Biochemist: The target is a bacterial four helix bundle protein, and the sequence shown may be only one domain of it. The binder is a 75-residue minibinder.
Target sequence: MGNYLSFEETPVWKKAHALILDIYKFTSKFPKEEQFALTSQLRRAAVSIEANIAESFGRFHFPDRLNFFYHARGSLEETKSHLLLSKDLGYLNQEDFGRLRSSAEQIGMDLNRVIATTRSKKDEQ
Starting binder: DEDEDEEENEEKVQALVDYIKDVIKDFPNSLRLLKVALIFLKGFMKKYPNSKLYPEMKKLKKELEKLIKELEEKQ

In silico complex, binder last:
Amino acid sequence: MGNYLSFEETPVWKKAHALILDIYKFTSKFPKEEQFALTSQLRRAAVSIEANIAESFGRFHFPDRLNFFYHARGSLEETKSHLLLSKDLGYLNQEDFGRLRSSAEQIGMDLNRVIATTRSKKDEQ
Amino acid sequence: DEDEDEEENEEKVQALVDYIKDVIKDFPNSLRLLKVALIFLKGFMKKYPNSKLYPEMKKLKKELEKLIKELEEKQ
Repeated sequence: MGNYLSFEETPVWKKAHALILDIYKFTSKFPKEEQFALTSQLRRAAVSIEANIAESFGRFHFPDRLNFFYHARGSLEETKSHLLLSKDLGYLNQEDFGRLRSSAEQIGMDLNRVIATTRSKKDEQ
Repeated sequence: DEDEDEEENEEKVQALVDYIKDVIKDFPNSLRLLKVALIFLKGFMKKYPNSKLYPEMKKLKKELEKLIKELEEKQ
């Protein structure tokens, strides 16, 4: 209970979690042939975003925390790539792709702010 | 109407169930993520006690609790 702000209470994690659940809903409607291909890859990339954010909160040293935030940002870009492929293959219409991409961009802005803050704190050491 | 709301709720529960299965499969050593997955699962079980997926949620709860306990014992 000591530290009030756990990772699941942060805006960036909440946004990532919401995007993940949306991805699970949309990918449940993808062709069954993708179950162990695009569906699995997209879902795993998306979950990695929040998993890396959560892991950063378990790190005491700011450089370690930064590394996990960088990994989360990389997973976010991978997620964006899979979403674009899903649209180009016809599995997501343009409107749904646009909404998911917008959510991913907002997560990216939040990640960049958290990275900047964490870098600032690291420099103060 | 009620039928649309029930189908939408079942879709949300199915998405959570699938997500939790993937977390267990792909991130079995992420204690922090497993704990949050358990919290959300318990919340869904309380919010959707009449879901057709309730038995599956119960099974996943026990599986998560076992994994979490095992990981905590290794620390």
Every structure and every verdict on binding here is computed from predictions; none has been measured. Trial 1 is the substitution D3E, near the beginning of the binder's helix 1. One acid replaces another, a little longer. What happens?

Structural biologist: The ranking hardly moves, so the parent stays as it is. Asp3 has no lasting contact with the target, and neither does Glu3. The charge is also unchanged, which probably leaves the model little to respond to.

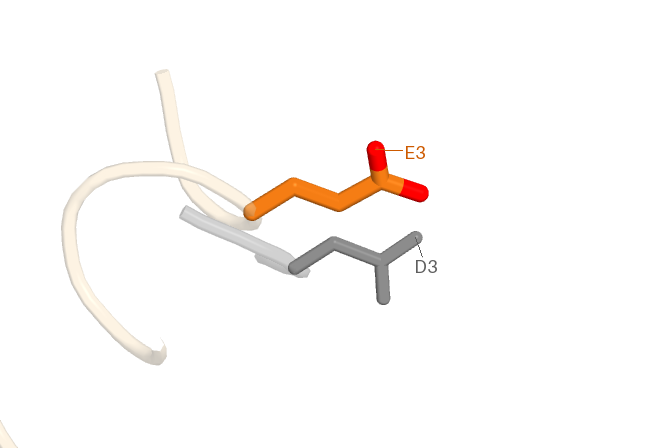
Close-up of D3E, with the old side chain gray and the new one orange; no target residue is close enough to be drawn. Throughout, dashed lines are the polar contacts of just the one model drawn; the description keeps to bonds found in a majority of the models.

Biochemist: Trial 2 moves further along helix 1, with the substitution D22N. The size is nearly the same, but the negative charge goes. Does that matter?

Structural biologist: A great deal: the variant ranks far lower, and the parent is kept. In the parent, the binder's Asp22 hydrogen-bonds to the target's Tyr24 and lies against its ring. With Asn22 the model can't settle on a reliable placement, so there are no new contacts to compare. Since the two side chains are so close in size, the lost charge is the likelier culprit; the target's Arg43 is nearby.

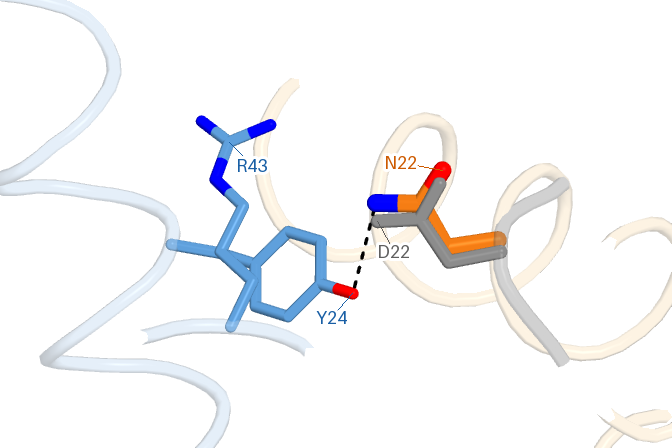
Close-up of D22N, with the target's Tyr24 and Arg43.

Biochemist: Trial 3 turns to helix 2 and the substitution I39K, a greasy side chain exchanged for a long, positively charged one. How does it fare?

Structural biologist: It ranks higher and is more likely to bind, by the model, so Lys39 joins the parent. Ile39 had no lasting contact with the target, while Lys39 just reaches the target's Glu8. Opposite charges attract, which may help, although the contact is a light one.

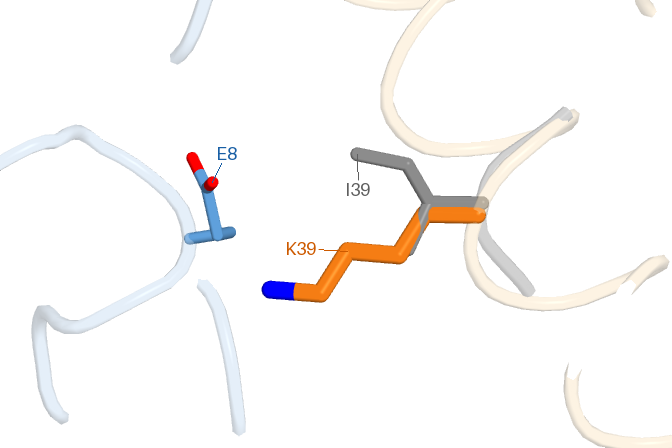
Close-up of I39K, with the target's Glu8.

Biochemist: Trial 4 is R32Q, at the start of helix 2. Glutamine is still polar and fairly long, but it is uncharged. Is that enough?

Structural biologist: Not for the model, which puts this variant far below the parent. The substitution is dropped. The binder's Arg32 rests against the target's Phe7, Ala54 and Gly58, and with Gln32 no dependable pose emerges. Losing the positive charge is a reasonable suspect, but without a trustworthy pose the contacts can't confirm it.

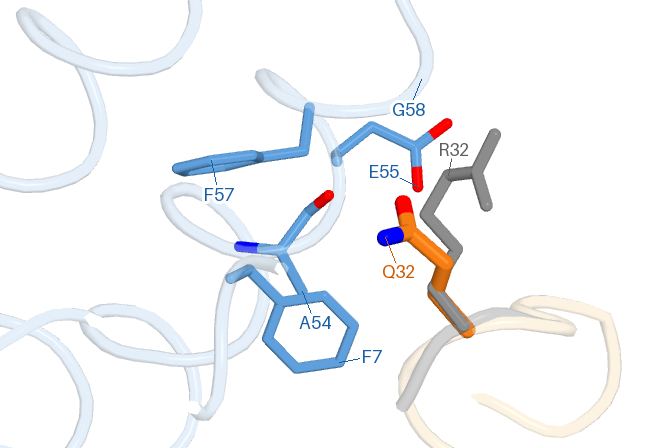
Close-up of R32Q, the variant laid onto the earlier design's pose, with the target's Phe7, Ala54, Glu55, Phe57 and Gly58.

Biochemist: Trial 5 makes two substitutions together: D22S in helix 1 and V36H in helix 2. Serine is small and neutral, and histidine brings a polar ring in place of valine. Where does the pair land?

Structural biologist: Lower than the parent, which therefore stands. Yet Ser22 keeps both the hydrogen bond and the packing on the target's Tyr24. His36 still covers the target's Phe7, Glu8 and Trp13, as Val36 did, and adds a hydrogen bond to Glu8. Elsewhere, the binder's Phe40 trades the target's Trp13 for Leu21, and Arg32 gains Phe57. These contacts don't account for the drop. The missing charge at position 22 may contribute, but the pair can't be separated.

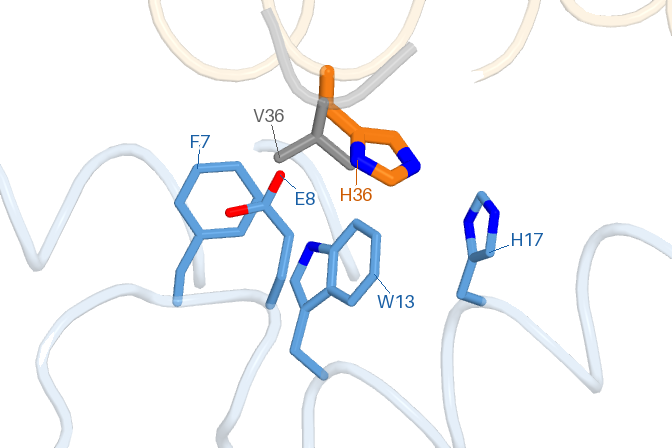
Close-up of V36H, with the target's Phe7, Glu8, Trp13 and His17.

Biochemist: Trial 6 is another pair, both in helix 2: L34A, which trims a large hydrophobic side chain, and K47E, which reverses a charge. What does the model say?

Structural biologist: The double variant is more likely to bind, by the model, and both substitutions are carried forward. Neither position has a steady contact with the target, before or after. Any benefit is therefore probably indirect, perhaps through the binder's own fold or surface, and nothing shows which substitution matters.

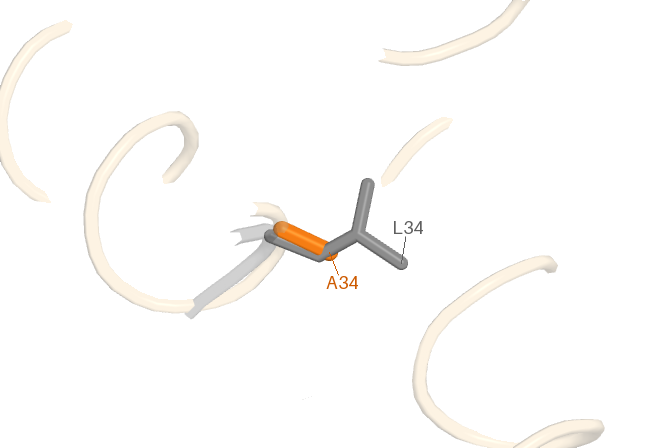
Close-up of L34A; no target residue is close enough to be drawn.

Biochemist: Trial 7 goes back to helix 1 for A15I, a small side chain replaced by a bulky hydrophobic one. Better or worse?

Structural biologist: Better: the variant ranks above the parent, and Ile15 is kept. Ala15 touched the target's Tyr24, whereas Ile15 lies against the target's Lys25. The binder's Tyr19 loses its contact with Leu21 along the way. That is an exchange rather than a clear gain, so the contacts only partly explain the result. The larger hydrophobic surface may be what helps.

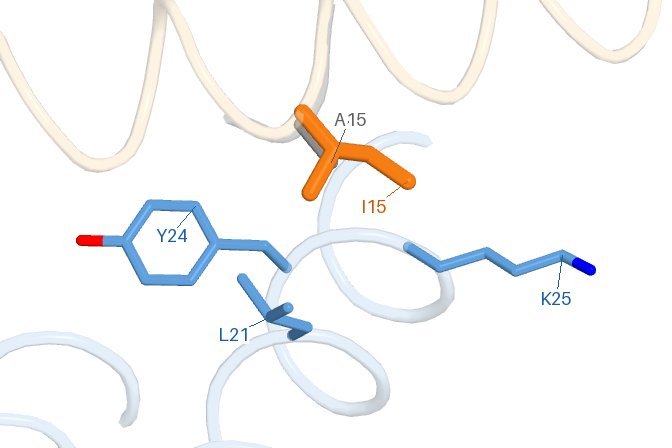
Close-up of A15I, with the target's Leu21, Tyr24 and Lys25.

Biochemist: Trial 8 is L33V, near the start of helix 2. Both side chains are hydrophobic, but valine is smaller. Is the difference noticeable?

Structural biologist: Yes, the variant ranks lower and the parent keeps Leu33. That leucine sits on the target's Glu50 and Ala51; Val33 holds only Ala51. The binder's Ser30 gains a hydrogen bond to the target's Glu55, and Arg32 picks up Gly58, but the prediction still falls. Valine is probably too small to fill the space leucine covers.

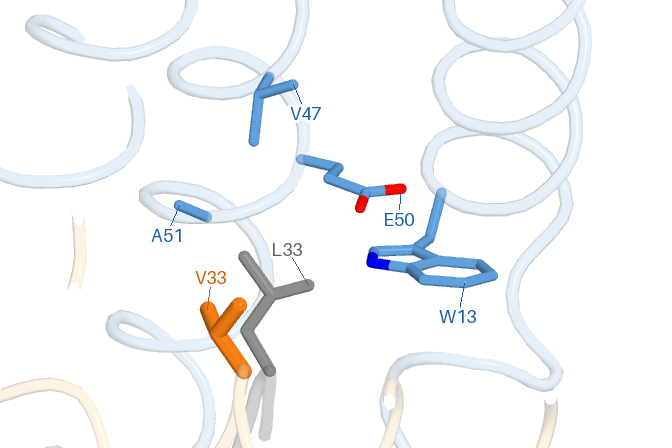
Close-up of L33V, with the target's Trp13, Val47, Glu50 and Ala51.

Biochemist: Trial 9 is S30A, in the loop between the binder's two interface helices. It removes a hydroxyl and little else. Does the model care?

Structural biologist: Apparently not. The variant is about as likely to bind as the parent, by the model, and it isn't adopted. Ser30 only grazes the target's Glu55, and Ala30 does the same, while the binder's Arg32 gains contact with Gly58. The serine hydroxyl was probably contributing little.

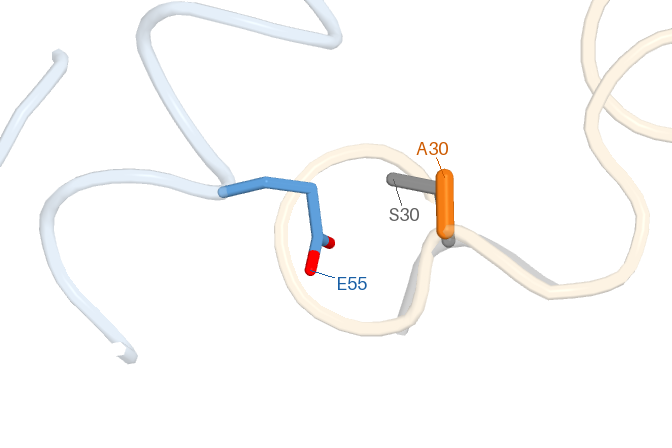
Close-up of S30A, with the target's Glu55.

Biochemist: Trial 10 combines D18W in helix 1 with R32H in helix 2. One puts a large aromatic ring where there was an acid; the other shortens a basic side chain. What comes of it?

Structural biologist: A lower ranking, so neither is carried forward. On paper the contacts look healthy: Trp18 keeps the target's Tyr24 and adds Ser28, and His32 still packs against Phe7 and Ala54, as Arg32 did. The contact list therefore doesn't explain the loss. Histidine is mostly uncharged at neutral pH, so weaker positive charge at position 32 is one possibility, but the tryptophan could equally be at fault.

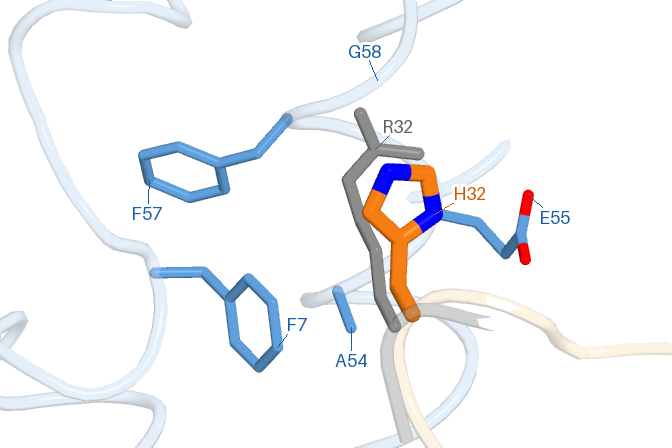
Close-up of R32H, with the target's Phe7, Ala54, Glu55, Phe57 and Gly58.

Biochemist: Trial 11 uses R32H again, this time with its neighbor changed too, by L33K. The second substitution puts a charge where there was a hydrophobic side chain. How does this pair do?

Structural biologist: Far worse than the parent, which is retained. Arg32 had the target's Phe7 and Ala54, and Leu33 had Glu50 and Ala51; in the variant, neither new side chain has a placement the model trusts. Lysine's charge may be costly where leucine was packed against Ala51, though the blame can't be divided between the two substitutions.

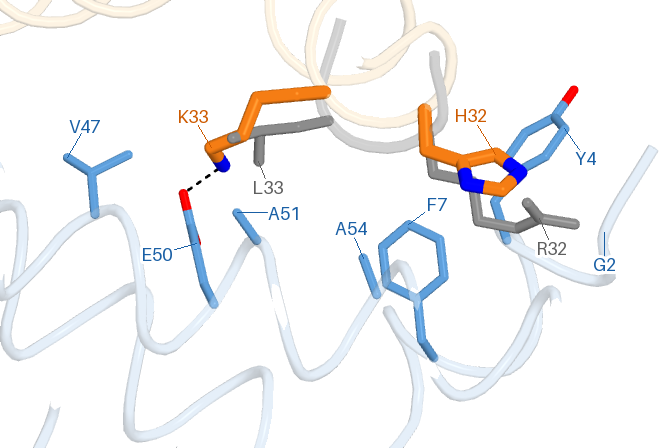
Close-up of R32H and L33K, with the target's Gly2, Tyr4, Phe7, Val47, Glu50, Ala51 and Ala54.

Biochemist: Trial 12 alters the same two positions differently, with R32L and L33H. Now the hydrophobic side chain is at 32 and the polar ring at 33. Does the model accept that arrangement?

Structural biologist: No, it also ranks far lower, and the parent is unchanged. Here the contacts survive: Leu32 still covers the target's Phe7 and Ala54, and His33 keeps Glu50 and Ala51 while adding a hydrogen bond to Glu50. The binder's Ser30 also gains one to Glu55. So contacts alone mislead. Loss of the positive charge at 32 would fit, as it would in every variant tried there, but the pair doesn't prove it.

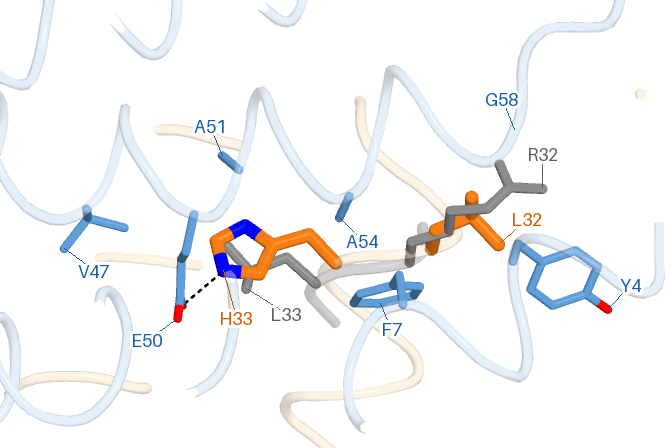
Close-up of L33H and R32L, with the target's Tyr4, Phe7, Val47, Glu50, Ala51, Ala54 and Gly58.

Biochemist: Trial 13 is a single substitution in helix 1, Y19N. A large aromatic side chain gives way to a small polar one. What is the effect?

Structural biologist: The variant is less likely to bind, by the model, and Tyr19 stays. In the parent, that tyrosine spans the target's His17, Ile20, Tyr24, Val47 and Glu50, with a hydrogen bond to Glu50. Asn19 retains only Tyr24. This time the contacts and the ranking agree: asparagine is probably too small to replace the ring.

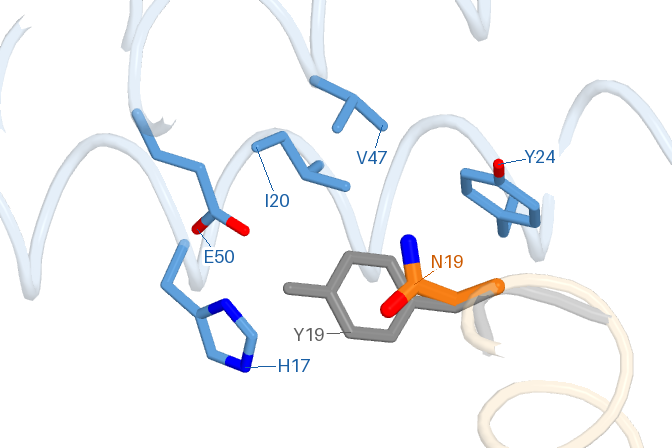
Close-up of Y19N, with the target's His17, Ile20, Tyr24, Val47 and Glu50.

Biochemist: Trial 14 is F27I, in the loop. It stays hydrophobic but gives up the aromatic ring. Is greasiness alone sufficient?

Structural biologist: Not quite: the ranking drops, and Phe27 is kept. Phe27 packs against the target's Val47, Ser48 and Ala51, and Ile27 loses Ser48. The binder's Arg32 gains Gly58, without rescuing the prediction. The flat, wider phenylalanine ring probably covers this patch better.

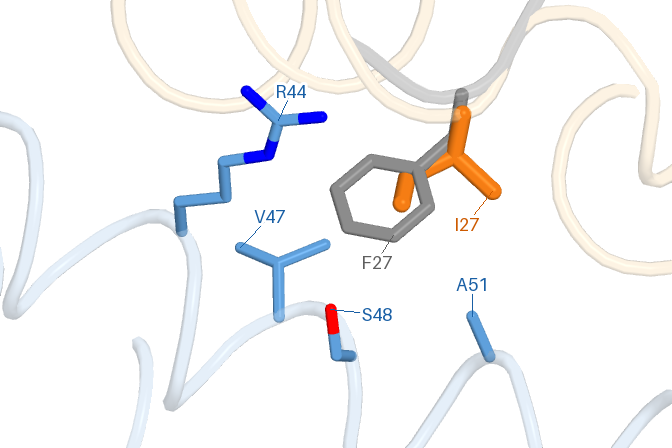
Close-up of F27I, with the target's Arg44, Val47, Ser48 and Ala51.

Biochemist: Trial 15 pairs S30R in the loop with F40I in helix 2. One side chain becomes long and charged, while the other loses its aromatic ring. What does the model make of them?

Structural biologist: The pair ranks higher, and both substitutions enter the parent. Ser30 only brushed the target's Glu55; Arg30 hydrogen-bonds to the backbone of Ala51 and to Asn52. Phe40 covered Trp13 and His17, and Ile40 keeps only His17. Meanwhile, the binder's Arg32 gains Gly58, and Lys39 now forms a salt bridge with Glu8. The new polar contacts may outweigh the lost aromatic one, but the two substitutions were not tested apart.

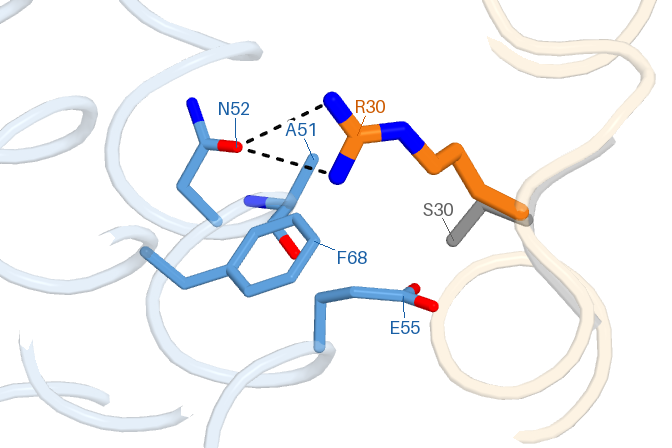
Close-up of S30R, with the target's Ala51, Asn52, Glu55 and Phe68.

Biochemist: Trial 16 combines D22Y in helix 1 with V36I in helix 2. The first swaps an acid for a large aromatic side chain; the second adds a little hydrophobic bulk. How do they rank?

Structural biologist: Far lower than the parent, so both are discarded. Tyr22 still packs on the target's Tyr24, reaches Arg43 and Arg44, and hydrogen-bonds to the backbone of Ser40, but its hydrogen bond to Tyr24 is gone. Ile36 keeps Val36's contacts with Phe7, Glu8 and Trp13. The binder's Tyr19 gains Leu21, while Leu33 loses Ala51. Removing an acid beside two arginines may be the cost, though the pairing leaves that open.

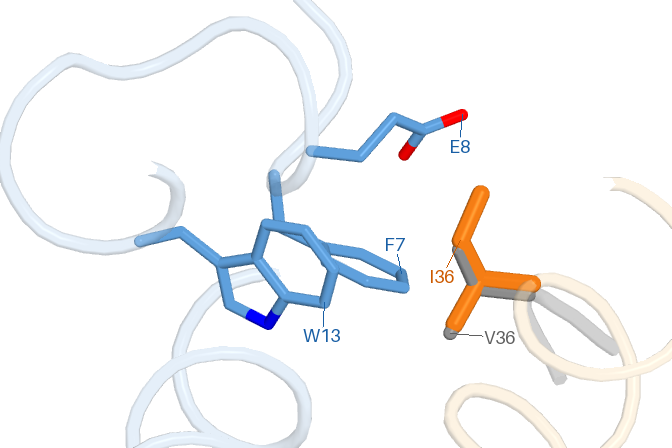
Close-up of V36I, with the target's Phe7, Glu8 and Trp13.

Biochemist: Which design is best overall, then, and what sets it apart from the start?

Structural biologist: The parent that came out of trial 15. It carries A15I, S30R, L34A, I39K, F40I and K47E, and by the model it is far more likely to bind than the starting design.
Best design: DEDEDEEENEEKVQILVDYIKDVIKDFPNRLRLAKVALKILKGFMKEYPNSKLYPEMKKLKKELEKLIKELEEKQ

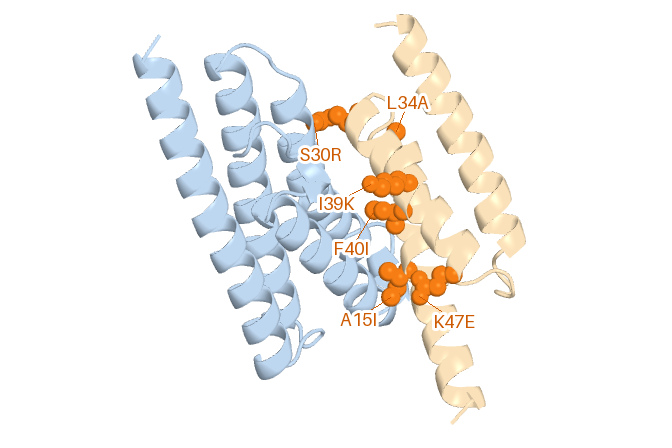
The whole final complex, target pale blue and binder pale orange, with the side chains that differ from the start as orange spheres.

Biochemist: So what does this target want from a binder?

Structural biologist: The predictions favor a hydrophobic and aromatic core with well-placed charges around it. In helix 1, they favor tyrosine at 19, spanning the target's His17 to Glu50, and a bulky hydrophobic side chain at 15. Phenylalanine suits 27, and leucine suits 33; the smaller valine ranks lower there.

Charge seems to matter as much. Aspartate at 22 is favored beside the target's Tyr24 and its arginines, and every neutral replacement ranks lower, though only asparagine was tried alone. Arginine at 32 follows the same pattern, with glutamine the only solo test. Lysine at 39 suits the target's Glu8. Arginine at 30 looks useful for reaching Ala51 and Asn52, but it arrived together with isoleucine at 40; alanine at 30 changes nothing.

Some positions remain uncertain. Asp18 and Val36 were changed only in losing pairs, so keeping them is the cautious choice. The gain from Ala34 and Glu47 is shared and has no visible contact behind it.

What to avoid, by these predictions, is neutralizing 22 or 32, shrinking 19 or 33, or trusting a longer contact list by itself: several variants kept or gained contacts and still ranked lower.